The target is an HTH hxlR-type domain-containing protein: MSKKCPIEYTISLISGKWKIMLIKELSKEPMRYGELLKEIPIISPKVLVQHLRELEKDKLIKREIFPEIPPRVEYSLSDKGRSLYNIFLELRKWGLAEDNEELVECNFCKKCQILL

Our starting binder is a nanobody: QVQLVESGGGLVQAGGSLRLSCAASGFTFSDYDMAWFRRAPGKEREFVAAILWSDGSAYYADSVKGRFTISRDHAKNTVSLQMNSLRPEDTAVYYCAAVWEILDNFASEEEYDYWGQGTRVTVSA

A model of the two together, with the target as the first chain:
Amino acid sequence: MSKKCPIEYTISLISGKWKIMLIKELSKEPMRYGELLKEIPIISPKVLVQHLRELEKDKLIKREIFPEIPPRVEYSLSDKGRSLYNIFLELRKWGLAEDNEELVECNFCKKCQILL
Amino acid sequence: QVQLVESGGGLVQAGGSLRLSCAASGFTFSDYDMAWFRRAPGKEREFVAAILWSDGSAYYADSVKGRFTISRDHAKNTVSLQMNSLRPEDTAVYYCAAVWEILDNFASEEEYDYWGQGTRVTVSA
Repeated sequence: MSKKCPIEYTISLISGKWKIMLIKELSKEPMRYGELLKEIPIISPKVLVQHLRELEKDKLIKREIFPEIPPRVEYSLSDKGRSLYNIFLELRKWGLAEDNEELVECNFCKKCQILL
Repeated sequence: QVQLVESGGGLVQAGGSLRLSCAASGFTFSDYDMAWFRRAPGKEREFVAAILWSDGSAYYADSVKGRFTISRDHAKNTVSLQMNSLRPEDTAVYYCAAVWEILDNFASEEEYDYWGQGTRVTVSA
């Protein structure tokens, strides 16, 4: 079993096109699968399921089922996922220093606090 | 090729118990959400129980809650349905079902991609 640099490990959990977007959306509030499709309309249904599954397996998000009629399924950030807040703040800070006009606003809500 | 095979059905007296088993080939049950459905004579297929891959949480139809228990056996790659306090209205063909991830309504047939052929359970008065 090979050992990993802690930085490499952390990056492997959140890397890829969609995972940061999903974490950002779920930082706002718990969301259903259909709501996530609406918030990220360019993601395909299959790719969304794949990334939700990966985040769930890494324990960054959780899936909760509510026994109502009909049953409801929601995704939300876990405590582990929410603890990435300061890491995202530093990544955002570093990126903003690049003064790149192609960069867009990226917010992560620790407790629905906006900004940094 | 993915296949699900149910077993354990049979004839049982009211108040009795029966244990159904679902074996998979072509995938590992621990990677899938699993469910049991049933079809009573002259009726449509209805949800019985589900178990999640992620934390093993189980959910039951109101008509079976407290009497039925869904569980999985990772060593045997099987899912089981323990049915206690059986009633004549539990008479049905029981089907095992699987899906990679339940996204919306675990009680809906459309949620599940893979199905077994079913095993018959008859509960006599």

The site on the target combines helical residues, including Y33, V49, R53, E56 and K57, with strand residues such as R63, I65 and Y75, and the loop prolines P67, P70 and P71. Numbering is sequential along each chain, with no antibody scheme applied.

Each step mutates the baseline, our best design so far. Every structure and binding effect here is computed and would need checking by experiment.

## Step 1: F106R

We begin in CDR3, where the binder's F106 rests against the target's I65 and P71. Arginine here is predicted to be strongly deleterious. No reliable pose emerges, plausibly because a charge suits that nonpolar patch poorly.

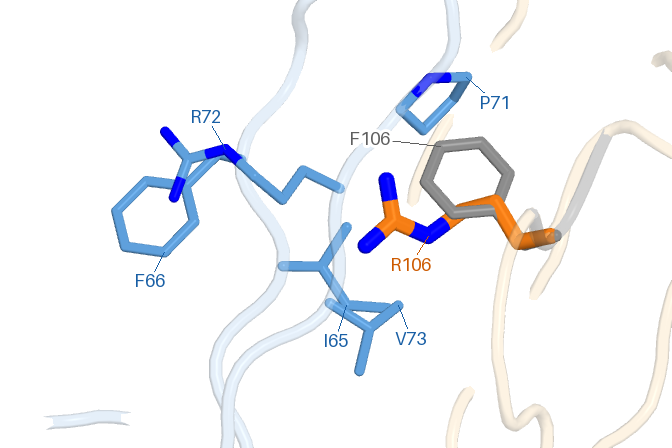
F106R overlaid on the baseline pose, with the old side chain gray, the new one orange, and target residues including I65 and P71 blue. These views use one predicted model apiece and draw its polar contacts as dashes; a bond that most other predictions lack is treated as absent in the text.

## Step 2: W100Y+L103G

The binder's W100 lies against target R53 and makes a backbone hydrogen bond to it, while L103 covers target Y33 and V49. The pair comes out far behind in the prediction. Its placement is uncertain, but both side chains shrink, so lost packing is a reasonable guess.

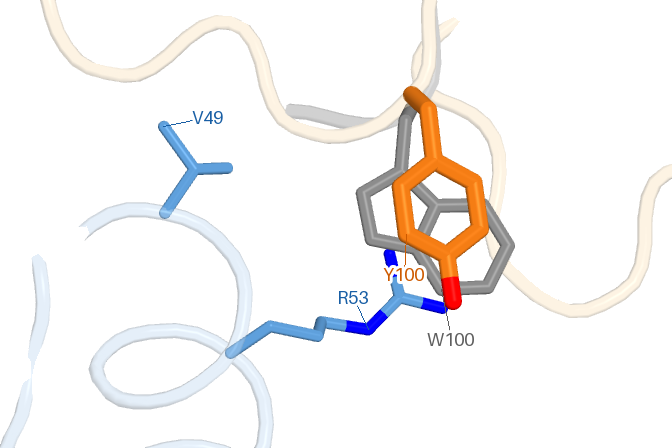
W100Y overlaid on the baseline pose, beside target V49 and R53.

## Step 3: D31I+L52I+I102L

In the binder, D31 and I102 make backbone hydrogen bonds to target R53 and R63 respectively, and L52 touches target R63 and I65. The predicted effect is strongly deleterious. Two mutations merely move a side-chain branch, but without a dependable structure we cannot assign blame.

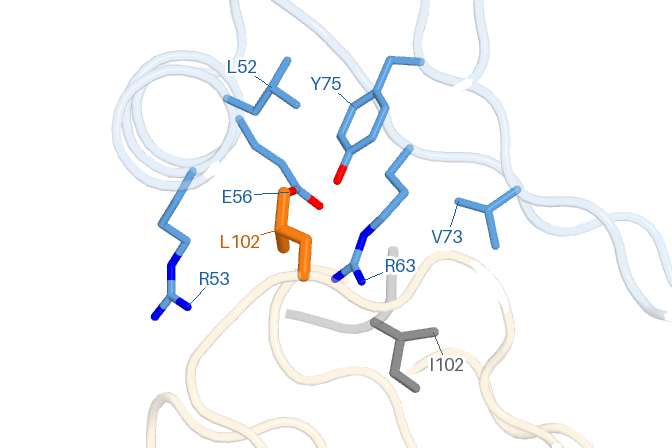
I102L on the baseline pose, near target R63, V73 and Y75.

## Step 4: W53T

The binder's W53, in CDR2, spans the target's R53, E56 and K57. Threonine falls far behind in the prediction, with no settled pose. It is probably too small to cover those long side chains as tryptophan does.

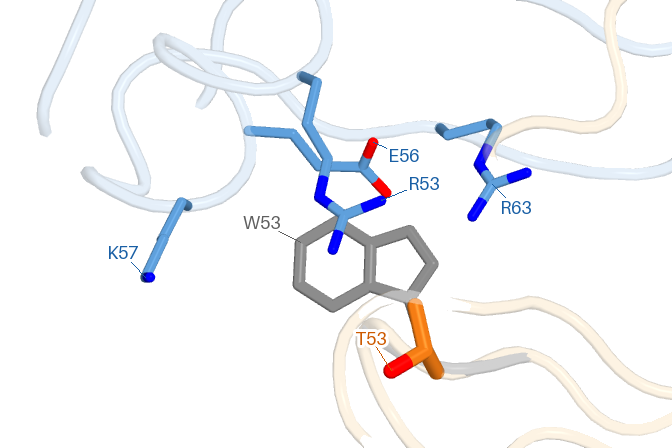
W53T on the baseline pose, facing target R53, E56 and K57.

## Step 5: D31N+W53G+F106L

Now we change all three binder loops: D31 bonds to target R53, W53 lies along the same helix, and F106 meets target I65 and P71. This is predicted to be highly deleterious. The geometry is unresolved, though removing two aromatic side chains likely costs packing.

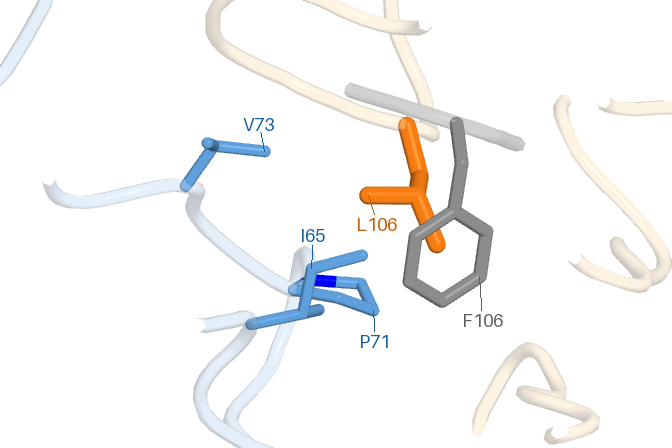
F106L with target I65, P71 and V73.

## Step 6: E101W+I102W+L103M

The binder's E101 forms salt bridges with target R53 and R63 and a hydrogen bond with target Y75. Its neighbours I102 and L103 engage the target's R63 and its Y33 and V49 patch, respectively. The prediction puts this variant far behind. No trustworthy pose results; lost charge and added bulk could both contribute.

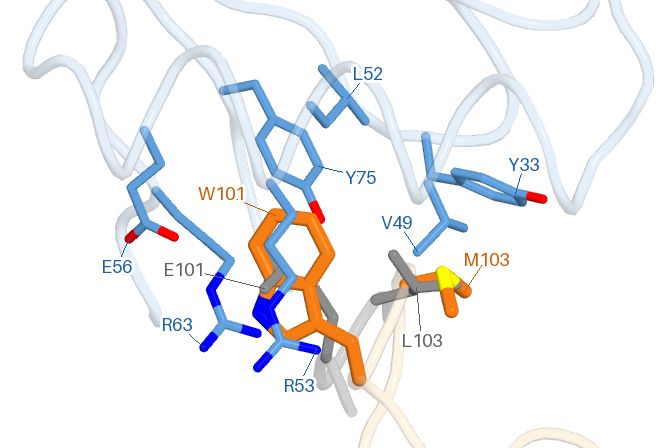
E101W+L103M with target Y33, V49, R53 and R63.

## Step 7: W53E+E101L+L103M

Here the binder gives up its tryptophan on the target helix, its glutamate between the target arginines, and its leucine on target Y33 and V49. Together, these mutations are predicted to be strongly deleterious. The new contacts are uncertain, but leucine cannot replace the salt bridges of E101.

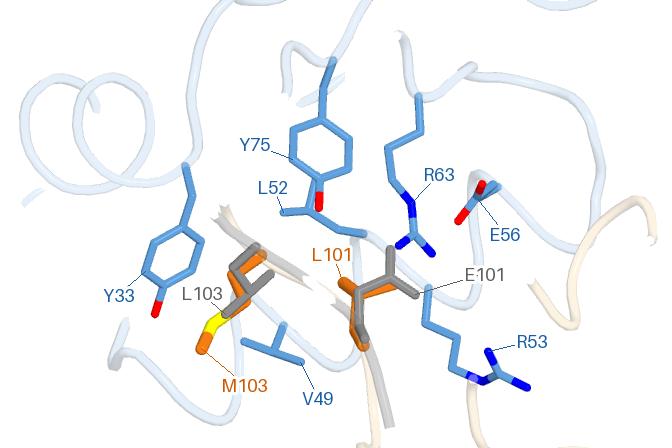
E101L+L103M among target Y33, V49, R53 and R63.

## Step 8: D33E+F106R

The binder's D33, in CDR1, pairs with target R63, while F106 covers target I65 and P71. This variant lands far behind in the prediction and has no clear pose. F106R did likewise alone, so we learn little about D33E.

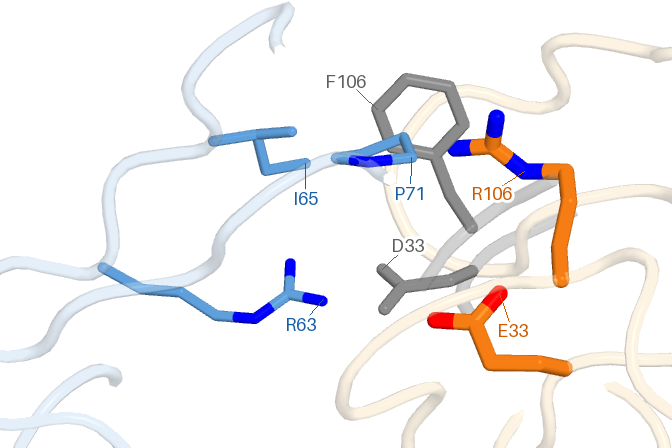
D33E+F106R with target R63, I65 and P71.

## Step 9: L103D+F106P

Both binder residues make nonpolar contacts, L103 with target Y33 and V49, and F106 with target I65 and P71. The combination is predicted to be deleterious. It cannot be placed reliably; a charge against nonpolar surface or a proline constraining the loop might be responsible.

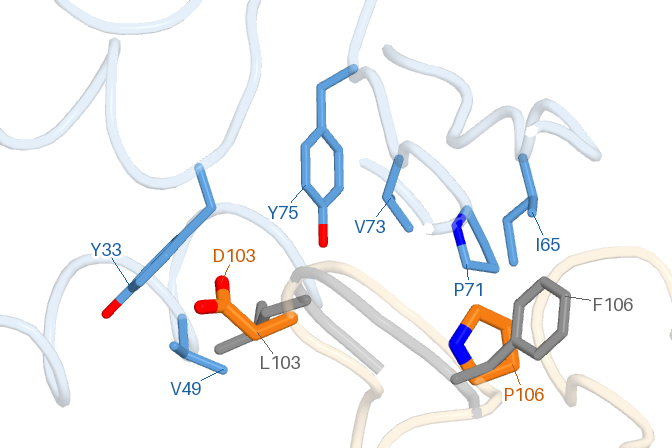
L103D+F106P on the baseline pose, with target Y33, V49, I65 and P71.

## Step 10: L103Y

What if we change only the binder's leucine on target Y33 and V49? Tyrosine comes out far behind in the prediction, so our baseline is still the starting design. There is no convincing pose, and the larger, more polar side chain may simply not fit.

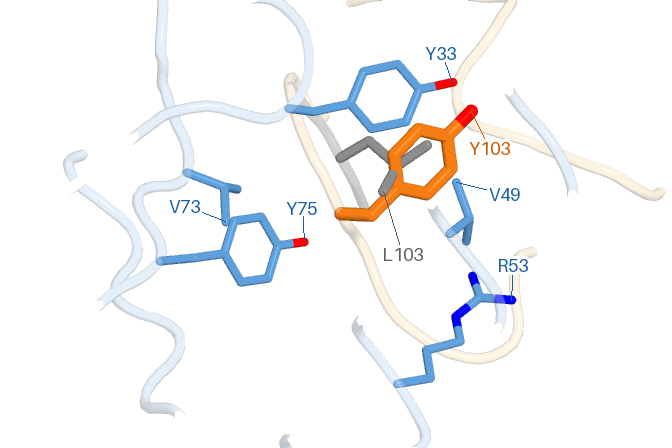
L103Y beside target Y33, V49 and Y75.

## Step 11: F29V+N105D

The binder's F29, in CDR1, has no consistent target contact, and N105 leans on target P71. This pair is predicted to be beneficial and becomes the baseline. V29 still makes no steady contact and D105 only grazes target P71, so the contacts do not explain the gain.

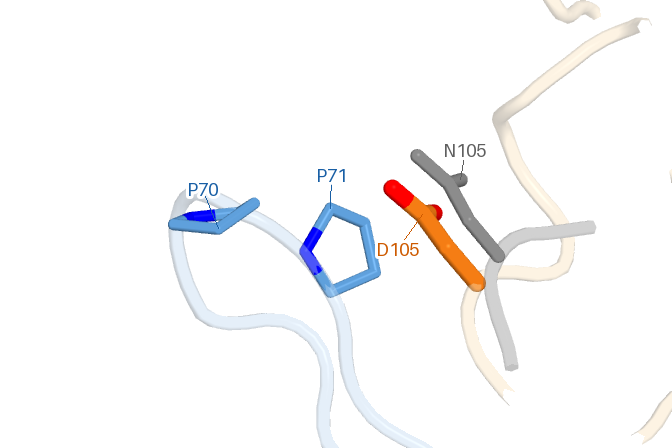
N105D beside target P70 and P71.

## Step 12: D31K+Y59M

The binder's D31 has its backbone bond to target R53, and Y59, in CDR2, sits against target I65. The variant comes out behind in the prediction. Both contacts persist, but lysine may be unwelcome near an arginine, or methionine may pack less well.

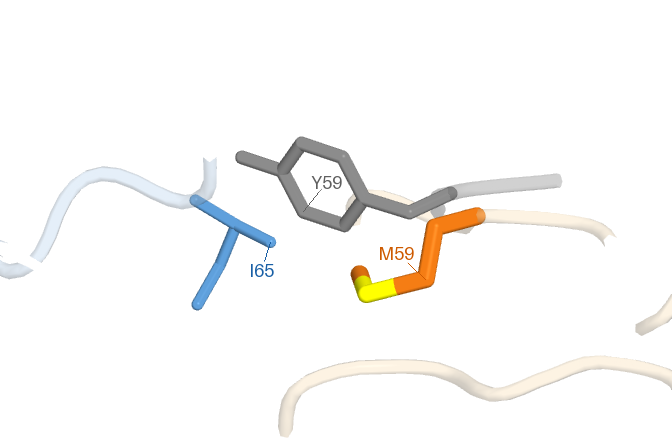
Y59M next to target I65.

## Step 13: L52M

The binder's L52 touches target R63 and I65. Methionine comes out ahead in the prediction, and we carry it forward. M52 keeps only the I65 contact, while binder Y59 and F106 now reach target P67. Binder S54 loses its hydrogen bond and packing with target E56, and E101 stops packing against target R53. Perhaps the flexible methionine lets the binder settle toward the proline loop.

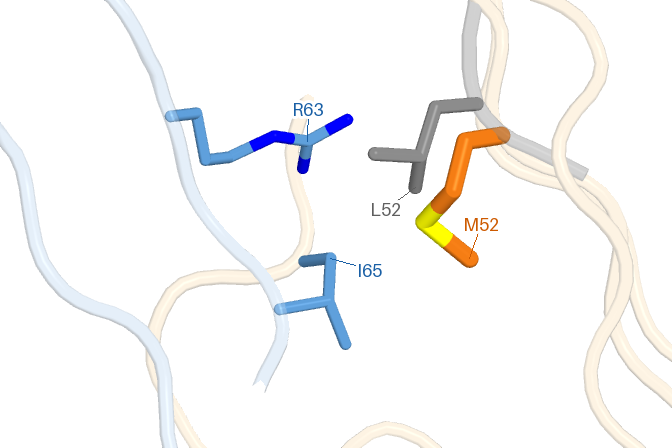
L52M with target R63 and I65.

## Step 14: E101Y

In this baseline, binder E101 pairs with target R63 and bonds to Y75, though it lies near the target's like-charged E56. Tyrosine is predicted to be strongly deleterious. Yet it packs widely, touching target V49, L52, R53, E56, R63 and Y75, and hydrogen bonds to target E56 and the L52 backbone. Those contacts apparently cannot repay the lost salt bridge.

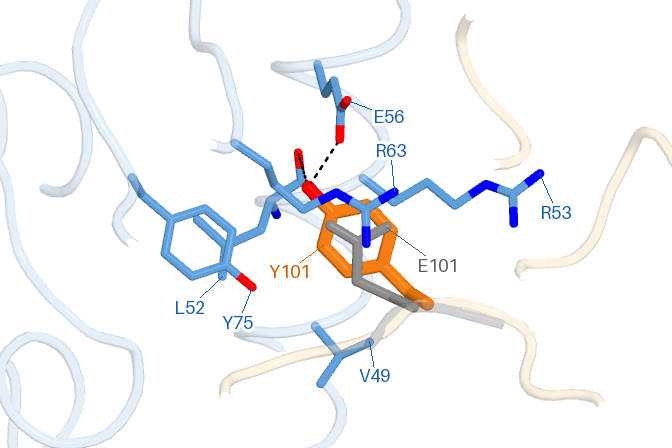
E101Y among target V49, L52, R53, E56, R63 and Y75.

## Step 15: W53H+E101H+D104Y

Binder W53 covers the target helix, while E101 and D104 form salt bridges with target R63 and R32 respectively. The prediction leaves this trio far behind. Its pose is undetermined, but a smaller ring at 53 and lost charge at 101 are plausible causes.

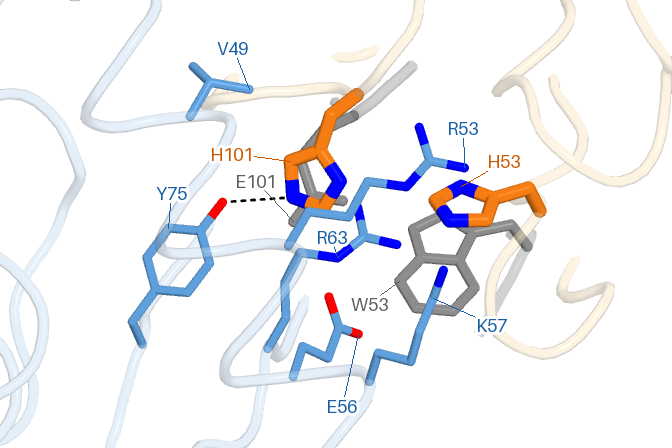
W53H+E101H with target R53, E56, K57 and R63.

## Step 16: Y59I+D104N+D105N

Binder Y59 touches target I65 and P67, D104 pairs with target R32, and D105 now rests on target P71. The set is predicted to be beneficial and joins the baseline. I59 keeps the I65 contact, and the restored N105 keeps P71. N104 loses the salt bridge and only brushes target Y33, P71, R72 and V73. That bridge seems dispensable here, though the contacts offer no clear reason for the gain.

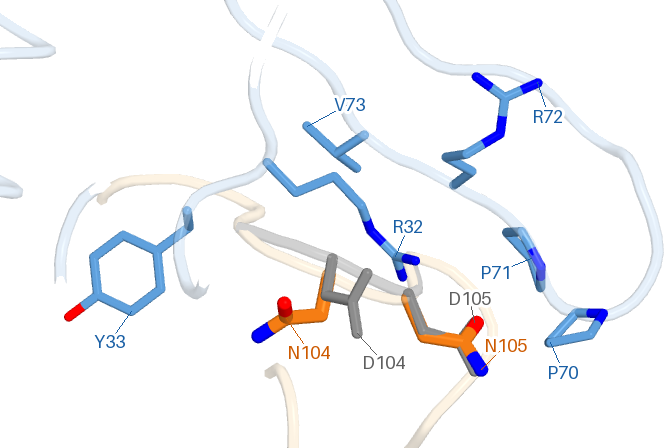
D104N+D105N with target R32, Y33, P71 and R72.

## Step 17: E101Y+I102V

Binder E101 now bridges both target R53 and R63, and I102 makes its backbone bond to R63. This pair comes out behind in the prediction. V102 keeps that bond and Y101 again packs broadly, but the salt bridges disappear and binder F106 loses target P67 and P71. The missing charge is again the likely cost.

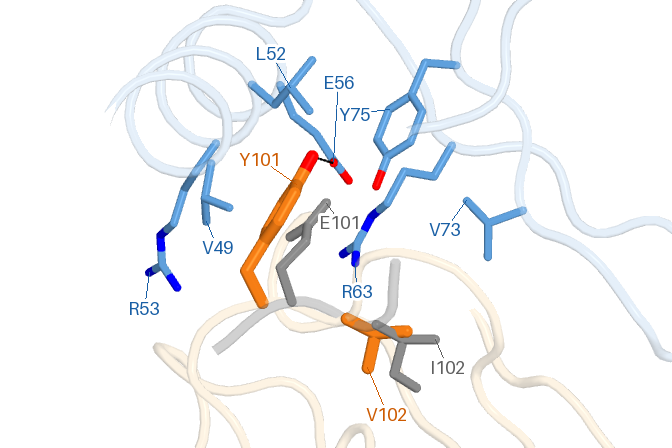
E101Y+I102V with target R53, E56, R63 and Y75.

## Step 18: S54T+E101D+F106P

Binder S54 only skims target R63, E101 holds both target arginines and Y75, and F106 covers target I65, P67 and P71. The predicted effect is strongly deleterious. T54 gains a hydrogen bond to target E56. D101 keeps both salt bridges but loses the bond to target Y75, and P106 misses target P67. Reach may matter alongside charge, although these mutations cannot be separated.

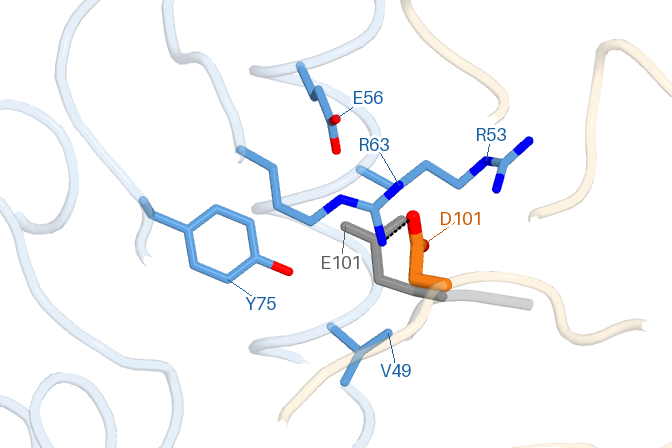
E101D with target R53, E56, R63 and Y75.

## What the predictions favor

The best design overall is F29V+L52M+Y59I+D104N, which comes out far ahead of the start in the prediction: QVQLVESGGGLVQAGGSLRLSCAASGFTVSDYDMAWFRRAPGKEREFVAAIMWSDGSAIYADSVKGRFTISRDHAKNTVSLQMNSLRPEDTAVYYCAAVWEILNNFASEEEYDYWGQGTRVTVSA

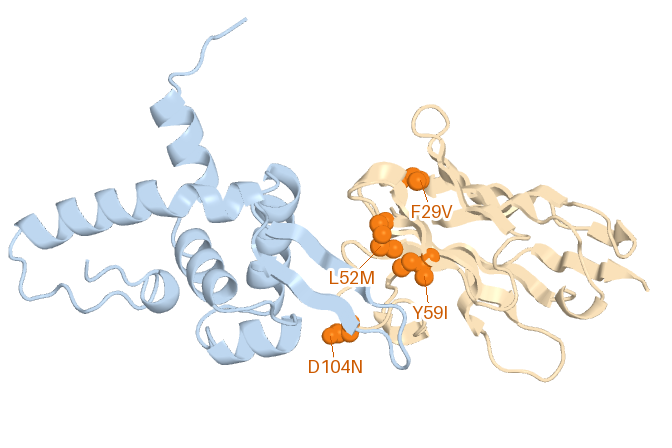
The final complex, with the target pale blue, the binder pale orange, and side chains that differ from the start as orange spheres.

So what does this target want from a binder? The predictions favor glutamate at 101, reaching target R53, R63 and Y75, with binder D33 also pairing with R63. Around that charged centre they favor tryptophan at 53 against the target helix, leucine at 103 on target Y33 and V49, and phenylalanine at 106 on target I65 and the proline loop. Binder positions 31, 100 and 102 supply backbone hydrogen bonds to the target arginines.

Methionine at binder position 52 is favored on its own evidence, whereas V29, I59 and N104 are supported only in combinations. The predictions argue against a small residue at 53, tyrosine at 103, arginine at 106, and trading the charge at 101 for extra packing.